Q: The target is the Thoeris anti-defense 2-like domain-containing protein from Ligilactobacillus murinus.

Target sequence: MNIQQATRGASLNIQLGMRRKFWRKDKLVLKPTNTQNCTEMYREGKILSSRWNPNAEDLTANDWEVCAINAEENV

Starting nanobody, numbered sequentially along the chain: QVQLVESGGGLVQAGDSLRVSCAGSGFSFSDSILGWFRQAPGKEREFVASILDDGTPNYADSVRGRFTISRDNAESMMYLQMNSLKPEDTAVYYCAAFFFDDDEPSDLGTYDYWGQGTQVTVSS

Backbone model:
């Protein structure tokens, strides 16, 4: 997905966020918001920062995916 | 041409199990995020479960451990297995879809397409 598609998917509910595919190993997840926190950054379900700033590669990437902010325990 | 059709609703007793199904057509089913929502009379529609394109599930706290969402991309089907049903689970259950290739997306925070719903009634 591109960043627009991922942002829309991440906004479907509070449990969902978005990441670049290669961030999986670092367990980094973004939560886009319309609050003054803008886009929040999470690691392992804990907030690391607000106001994440993309670079041009992030804005133009096609490897964005929707994911859970917290890993669900299986079933 | 996008269609979502729920089925499998019915009247059951507390403690029973029921499986509801959603058939999707008119979109790339495998390139979608799918969800189940429910609405009881006089209440707002609430989130029940969602399933990502990779099969990752998410559940509302009220159903976690009792309900299981699944998808069969080959058959274009989504399922909700509902175990240990309670009277509080009585609602119209809606399936919903968000597909990645939408030329006219809806507002943020909403799925693009919705089914007409199937009634689930749990008697005590």
């Amino acid at each position: 997905m591109n960043i627009q598609q991922a942002t829309r998917g991440a906004s479907l509910n509070i449990q969902l966020g978005m990441r670049r595919k290669f961030w999986r190993k670092d367990k980094l997840v973004l939560k886009p918001t319309n609050t003054q926190n803008c886009t929040e950054m999470y690691r392992e379900g804990k907030i690391l920062s607000s106001r994440w700033n993309p670079n041009a590669e992030d804005l133009t990437a096609n490897d964005w995916e929707v994911c859970a902010i917290n890993a669900e325990e299986n079933v | 041409q996008v269609q979502l059709v729920e089925s499998g609703g019915g009247l059951v007793q507390a403690g029973d199990s029921l499986r509801v199904s959603c058939a999707g057509s008119g979109f790339s089913f495998s390139d979608s995020i799918l969800g189940w929502f429910r609405q009881a009379p006089g209440k707002e529609r609430e989130f029940v479960a969602s399933i990502l394109d990779d099969g990752t599930p998410n559940y509302a706290d009220s159903v976690r451990g009792r309900f299981t969402i699944s998808r069969d991309n080959a058959e274009s089907m989504m399922y909700l297995q509902m175990n240990s049903l309670k009277p509080e689970d009585t609602a119209v259950y809606y399936c919903a879809a968000f597909f990645f290739d939408d030329d006219e997306p809806s507002d943020l925070g909403t799925y693009d397409y919705w089914g007409q719903g199937t009634q689930v009634t749990v008697s005590s």

A: All structures and binding outcomes discussed here are computed predictions, not measurements.

Q: What does S106A do in the binder's CDR3?

A: Predicted binding is weaker, so the starting sequence remains the working design. Binder S106 makes a backbone hydrogen bond with target R8, whereas the alanine variant cannot be placed on the target with confidence. Alanine has the same backbone groups, so any effect on that bond is probably indirect, perhaps through the shape of the loop.

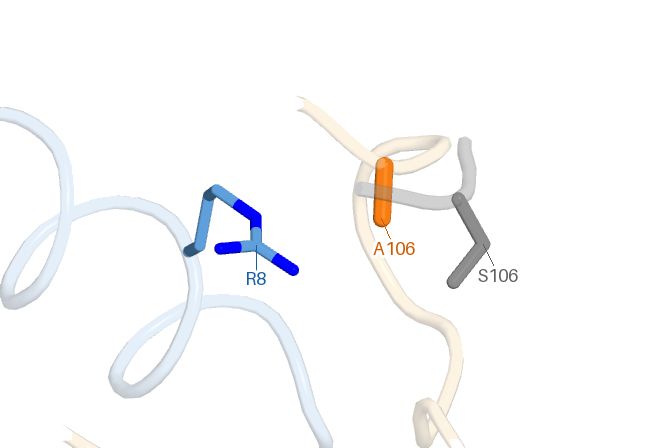
S106A beside target R8, with the old side chain in gray, the new one in orange and target residues in blue. Each close-up shows one of several predicted models, with close polar atoms joined by dashes; the text goes by what most predictions agree on, which may be fewer bonds.

Q: What about G109N, in the same loop?

A: It gives a large predicted loss and is dropped. Binder G109 only grazes S11 and L12 on the target helix, and with asparagine there the model finds no reliable binding arrangement. Glycine may matter because it takes up little room, or because it allows backbone angles that other residues resist.

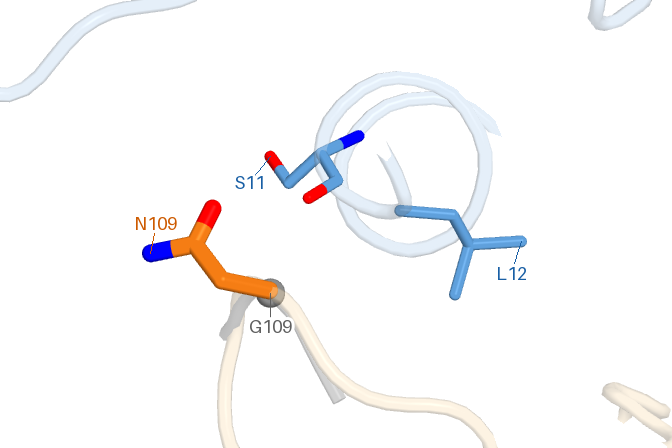
G109N with target S11 and L12.

Q: How does F100L, also in CDR3, fare?

A: Predicted affinity rises, and this variant becomes the working design. Binder F100 rests against target M1 and makes a backbone hydrogen bond with target Q5. The smaller, still hydrophobic leucine keeps only the M1 contact. Elsewhere, binder L108 gains packing against target T7, while both it and binder P105 stop packing against target R8. The loop may settle better along the helix, though the contacts alone do not explain the gain.

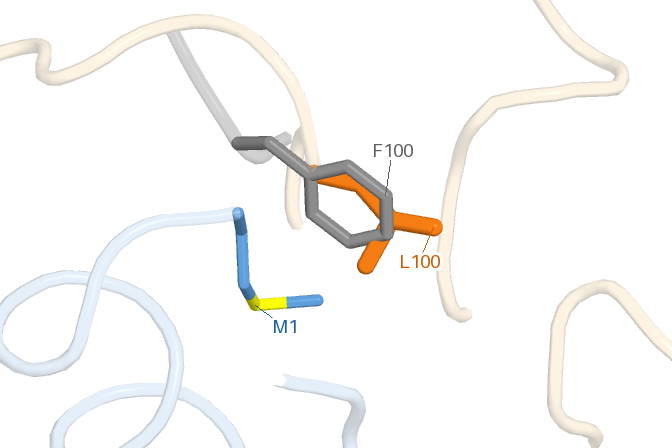
F100L next to target M1.

Q: With L100 in place, what does G109D do?

A: The predicted effect is negative, and glycine stays. Binder G109 now lightly touches target R8, S11 and L12, while aspartate packs against S11. Closer contact need not be favorable: a carboxylate is costly to shield from water, and no salt bridge appears to compensate.

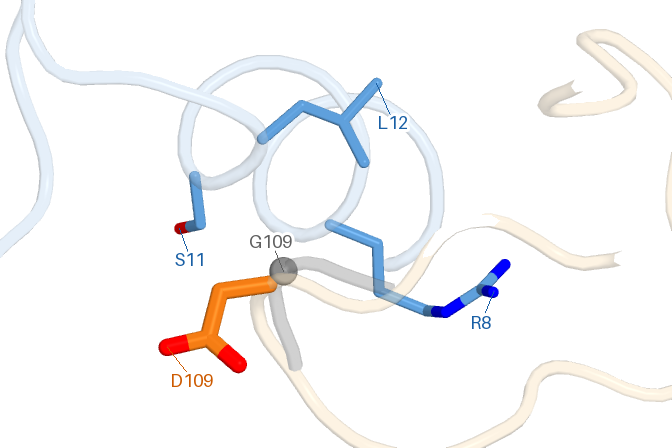
G109D with target R8, S11 and L12.

Q: And L108I, next door?

A: Predicted binding is about the same, and the working design keeps leucine. Binder L108 lies against target T7 and S11, while isoleucine retains only the S11 packing. The two are equal in size and branch differently, so this spot seems to tolerate some variation in hydrophobic shape.

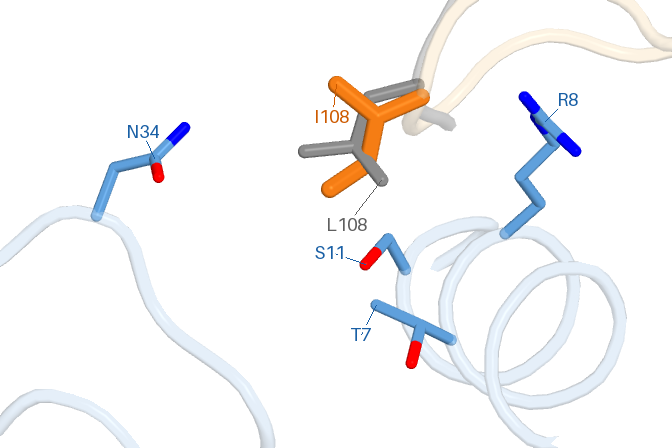
L108I among target T7, R8, S11 and N34.

Q: What happens with I33F in CDR1?

A: The variant is less likely to bind, by the model, so I33 stays. Both side chains meet the hydrophobic target residues L12 and V66, and binder L108 even regains packing against target R8. These contacts offer no clear cause, although the larger, rigid ring may fit the patch less comfortably.

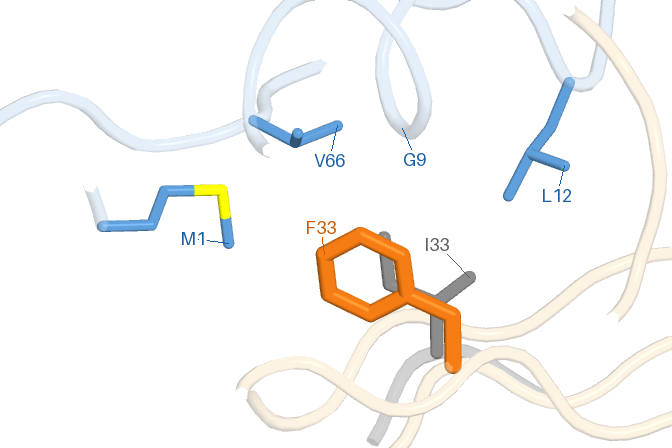
I33F with target M1, G9, L12 and V66.

Q: What about L100I/G109W together in CDR3?

A: Predicted affinity falls, and neither mutation is kept. Isoleucine packs against target M1 as leucine does. Tryptophan replaces glycine's light touch with packing against target T7 and S11, while binder L108 loses those same partners and gains a backbone hydrogen bond with target R8. The bulky ring appears to displace its neighbor, but either mutation could contribute to the loss.

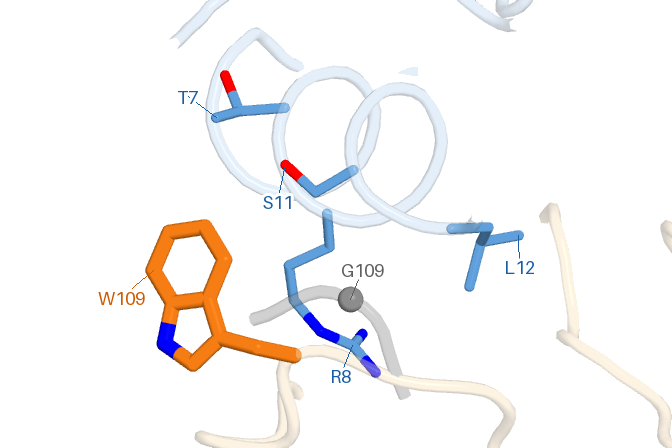
G109W with target T7, R8, S11 and L12.

Q: How does G109N behave now that the binder carries L100?

A: Predicted binding is weaker than for the working design, which keeps glycine. Asparagine merely brushes target S11, where glycine also brushes R8 and L12, and binder L108 picks up packing against target R8. Every variant so far that replaces G109 does worse, which suggests a need for glycine's small size or backbone freedom.

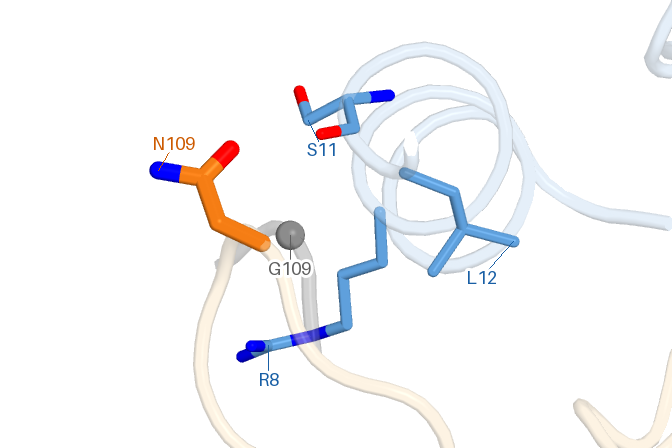
G109N with target R8, S11 and L12.

Q: Moving to CDR2, what does L52F do?

A: Predicted affinity falls sharply, so leucine stays. Binder L52 nestles against L16, V66 and C67, a hydrophobic patch on the target's strands. With phenylalanine, no dependable complex is predicted. The ring is hydrophobic too, so its extra bulk or flat shape is the likelier problem.

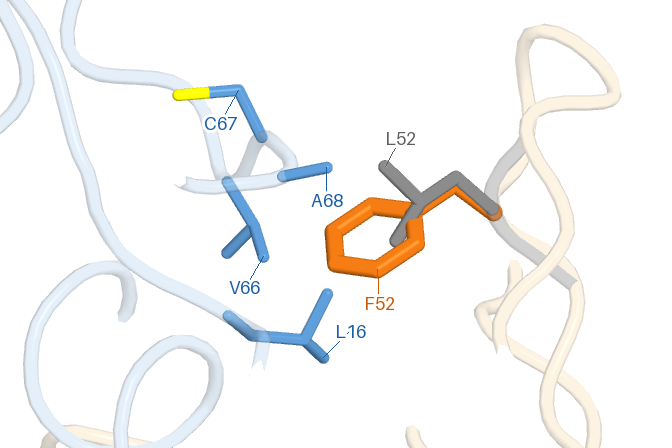
L52F laid onto the earlier design's pose, with target L16, V66, C67 and A68.

Q: And L52Y/F98L?

A: This is a large predicted loss, and both mutations are discarded. Binder L52 covers the strand patch, while F98 in CDR3 spreads over Q5, R8, G9 and L12 on the target helix. The variant's placement is too uncertain to give contacts. Tyrosine may fit as poorly as phenylalanine at 52, and leucine at 98 may cover less of the helix, but their effects cannot be separated.

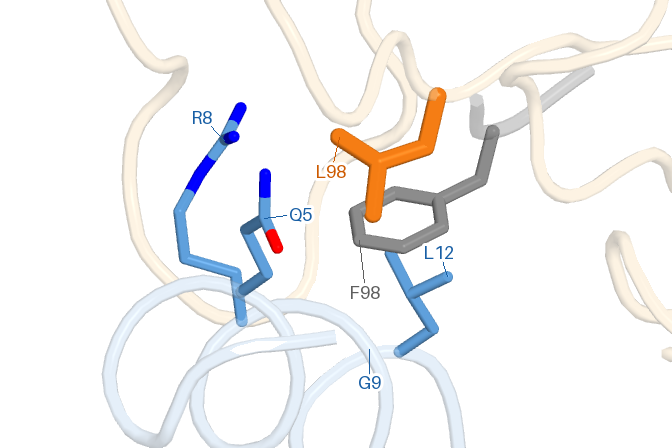
F98L with target Q5, R8, G9 and L12.

Q: What comes of Y59R in CDR2?

A: The predicted effect is neutral, and tyrosine is retained. Both residues make a backbone hydrogen bond with Q15 in a target loop. A contact that relies on the main chain plausibly explains why an aromatic side chain can give way to a charged one with so little consequence.

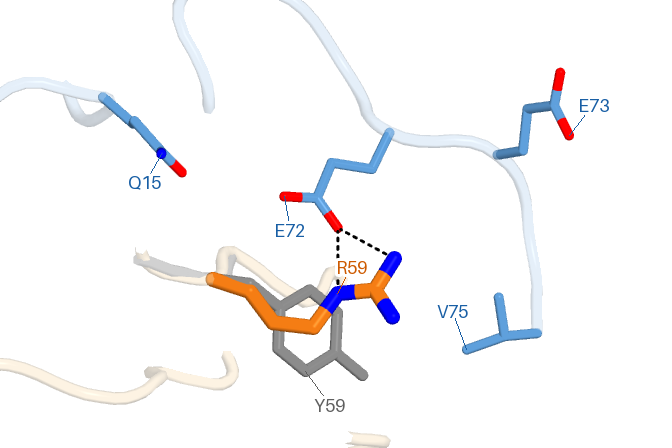
Y59R with target Q15, E72, E73 and V75.

Q: What about S50T/E104D, spanning CDR2 and CDR3?

A: By the model, this variant is less likely to bind, and it is set aside. Binder S50 hydrogen bonds to target N13, whereas threonine loses that bond and just grazes target L16. Binder E104 skims target R8, and the shorter aspartate has no consistent partner. The binder also shifts, costing target Q5 its packing with binder F98 and its backbone hydrogen bond with binder F99. Chemically conservative mutations can thus disturb other contacts, though the share of each is unknown.

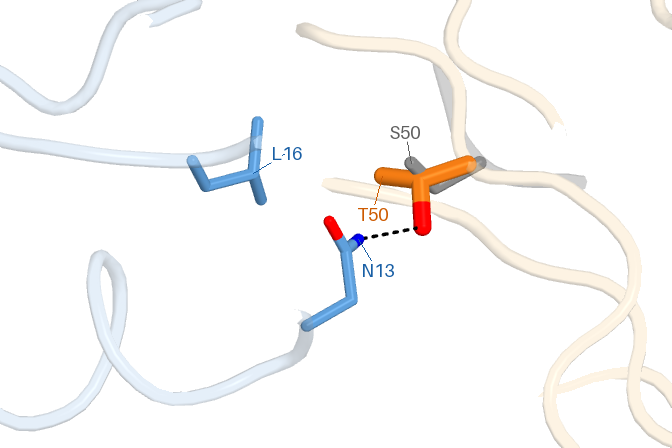
S50T with target N13 and L16.

Q: How does L100I/Y111A in CDR3 turn out?

A: Predicted binding is much weaker, and neither mutation carries forward. In the working design, L100 meets target M1 and Y111 lies against target L12, but the variant has no trustworthy bound position. Stripping an aromatic ring from that leucine is a plausible cause. However, L100I appears in both this pair and an earlier unfavorable one, so Y111A cannot take all the blame.

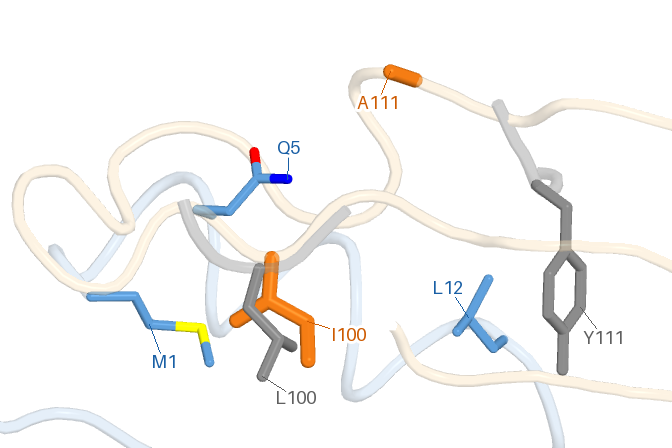
L100I/Y111A laid onto the earlier design's pose, with target M1, Q5 and L12.

Q: What does N58T do in CDR2?

A: It brings a predicted gain and joins F100L in the working design. Binder N58 packs against target Q15, and threonine keeps that contact while adding a hydrogen bond to target N13. Its compact side chain offers both a hydroxyl and a methyl group, which seems to suit bonding and packing along this polar loop.

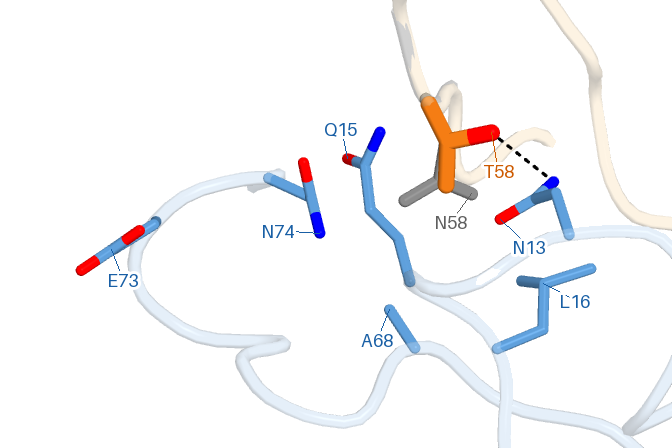
N58T with target N13, Q15, L16, A68, E73 and N74.

Q: Back in CDR3, what about S106G?

A: Predicted affinity is essentially unchanged, so the working design keeps serine. The backbone hydrogen bond between binder S106 and target R8 fades to a light touch with glycine. Meanwhile, R8 gains a backbone hydrogen bond with binder D107 and a salt bridge with binder D112. The arginine seems to trade partners without net benefit.

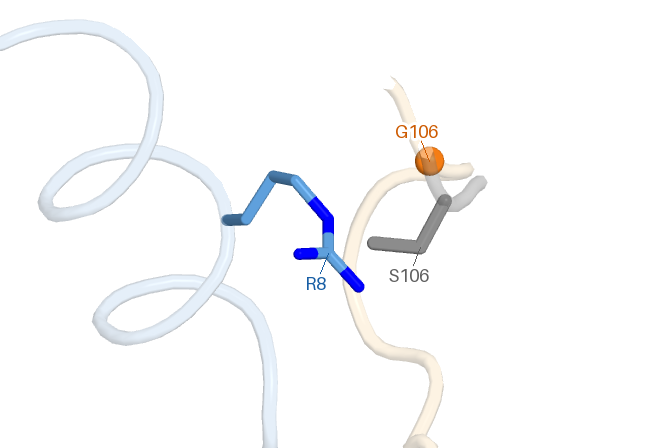
S106G beside target R8.

Q: And D102N/S106G, both in that loop?

A: Predicted binding is stronger, and both mutations enter the working design. Binder D102 grazes target Q5, and the uncharged asparagine grazes target R8 as well. Binder G106 keeps serine's backbone hydrogen bond with R8, which also gains packing from binder P105 and backbone hydrogen bonds with binder D107 and T110. Since S106G alone is neutral, D102N makes the difference here, perhaps by helping the loop close around the arginine. Whether it would help without glycine is unknown.

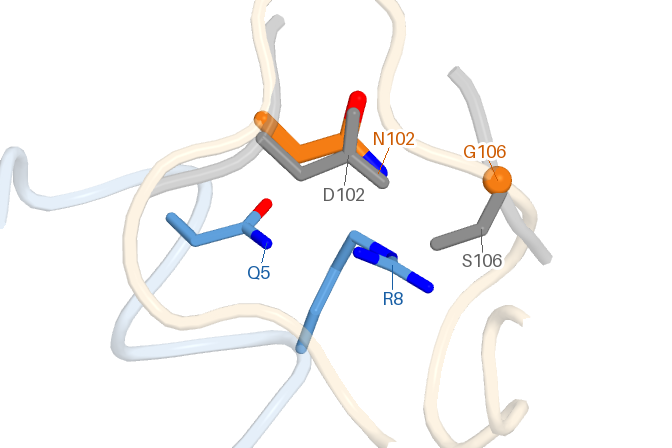
D102N/S106G with target Q5 and R8.

Q: What does L52P do in CDR2?

A: The predicted effect is strongly negative, and leucine stays. Where binder L52 packs against target L16, V66 and C67, proline scarcely reaches L16 and V66. Binder T58 also loses its packing against target L16, and target R8 loses packing from binder P105 and a hydrogen bond from binder T110. Proline probably leaves the patch underfilled, and its constrained backbone may distort the loop.

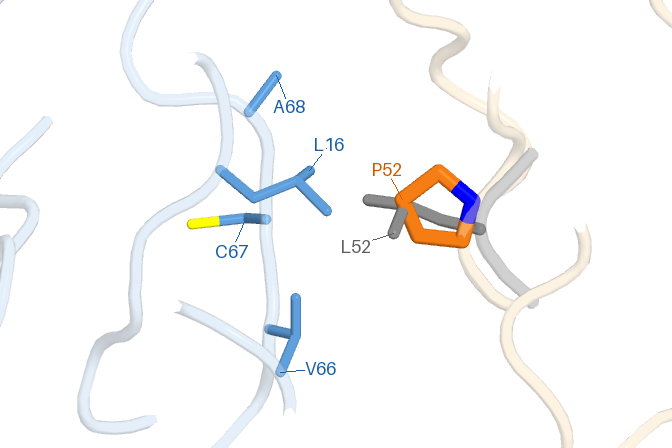
L52P with target L16, V66, C67 and A68.

Q: Which design is best overall?

A: The one carrying N58T/F100L/D102N/S106G. Its predicted binding is far stronger than that of the starting nanobody, and its interface is modelled with confidence.

Final sequence: QVQLVESGGGLVQAGDSLRVSCAGSGFSFSDSILGWFRQAPGKEREFVASILDDGTPTYADSVRGRFTISRDNAESMMYLQMNSLKPEDTAVYYCAAFFLDNDEPGDLGTYDYWGQGTQVTVSS

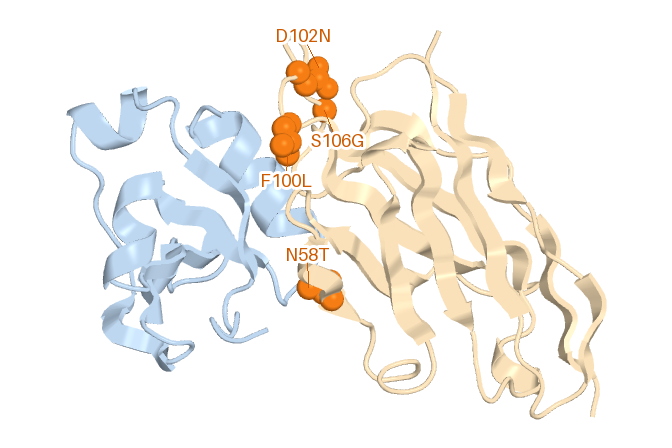
The whole final complex, with the target in pale blue, the binder in pale orange and the side chains that differ from the start as orange spheres.

Q: What does this target want from a binder?

A: The predictions favor closely fitted hydrophobic side chains: binder L52 against target L16, V66 and C67, and binder I33 against target L12 and V66. The binder's aromatic F98 and Y111 also cover L12 on the helix, although neither is changed in isolation. At binder position 100, leucine is preferred to phenylalanine, even though it is not among the main contacts of the final interface.

Along the target's N13 and Q15 loop, the predictions favor small hydroxyl-bearing residues. Binder S50 and T58 hydrogen bond to N13, framework F47 packs against it, and the more permissive position 59 supplies a backbone bond to Q15. Target R8 is best served by a CDR3 that wraps around it, with N102 and G106 present together, packing from P105, backbone bonds from G106, D107 and T110, and a salt bridge from D112.

On the binder, the predictions argue against aromatics or proline at 52, phenylalanine at 33, and replacing G109, whose faint contacts understate its apparent importance.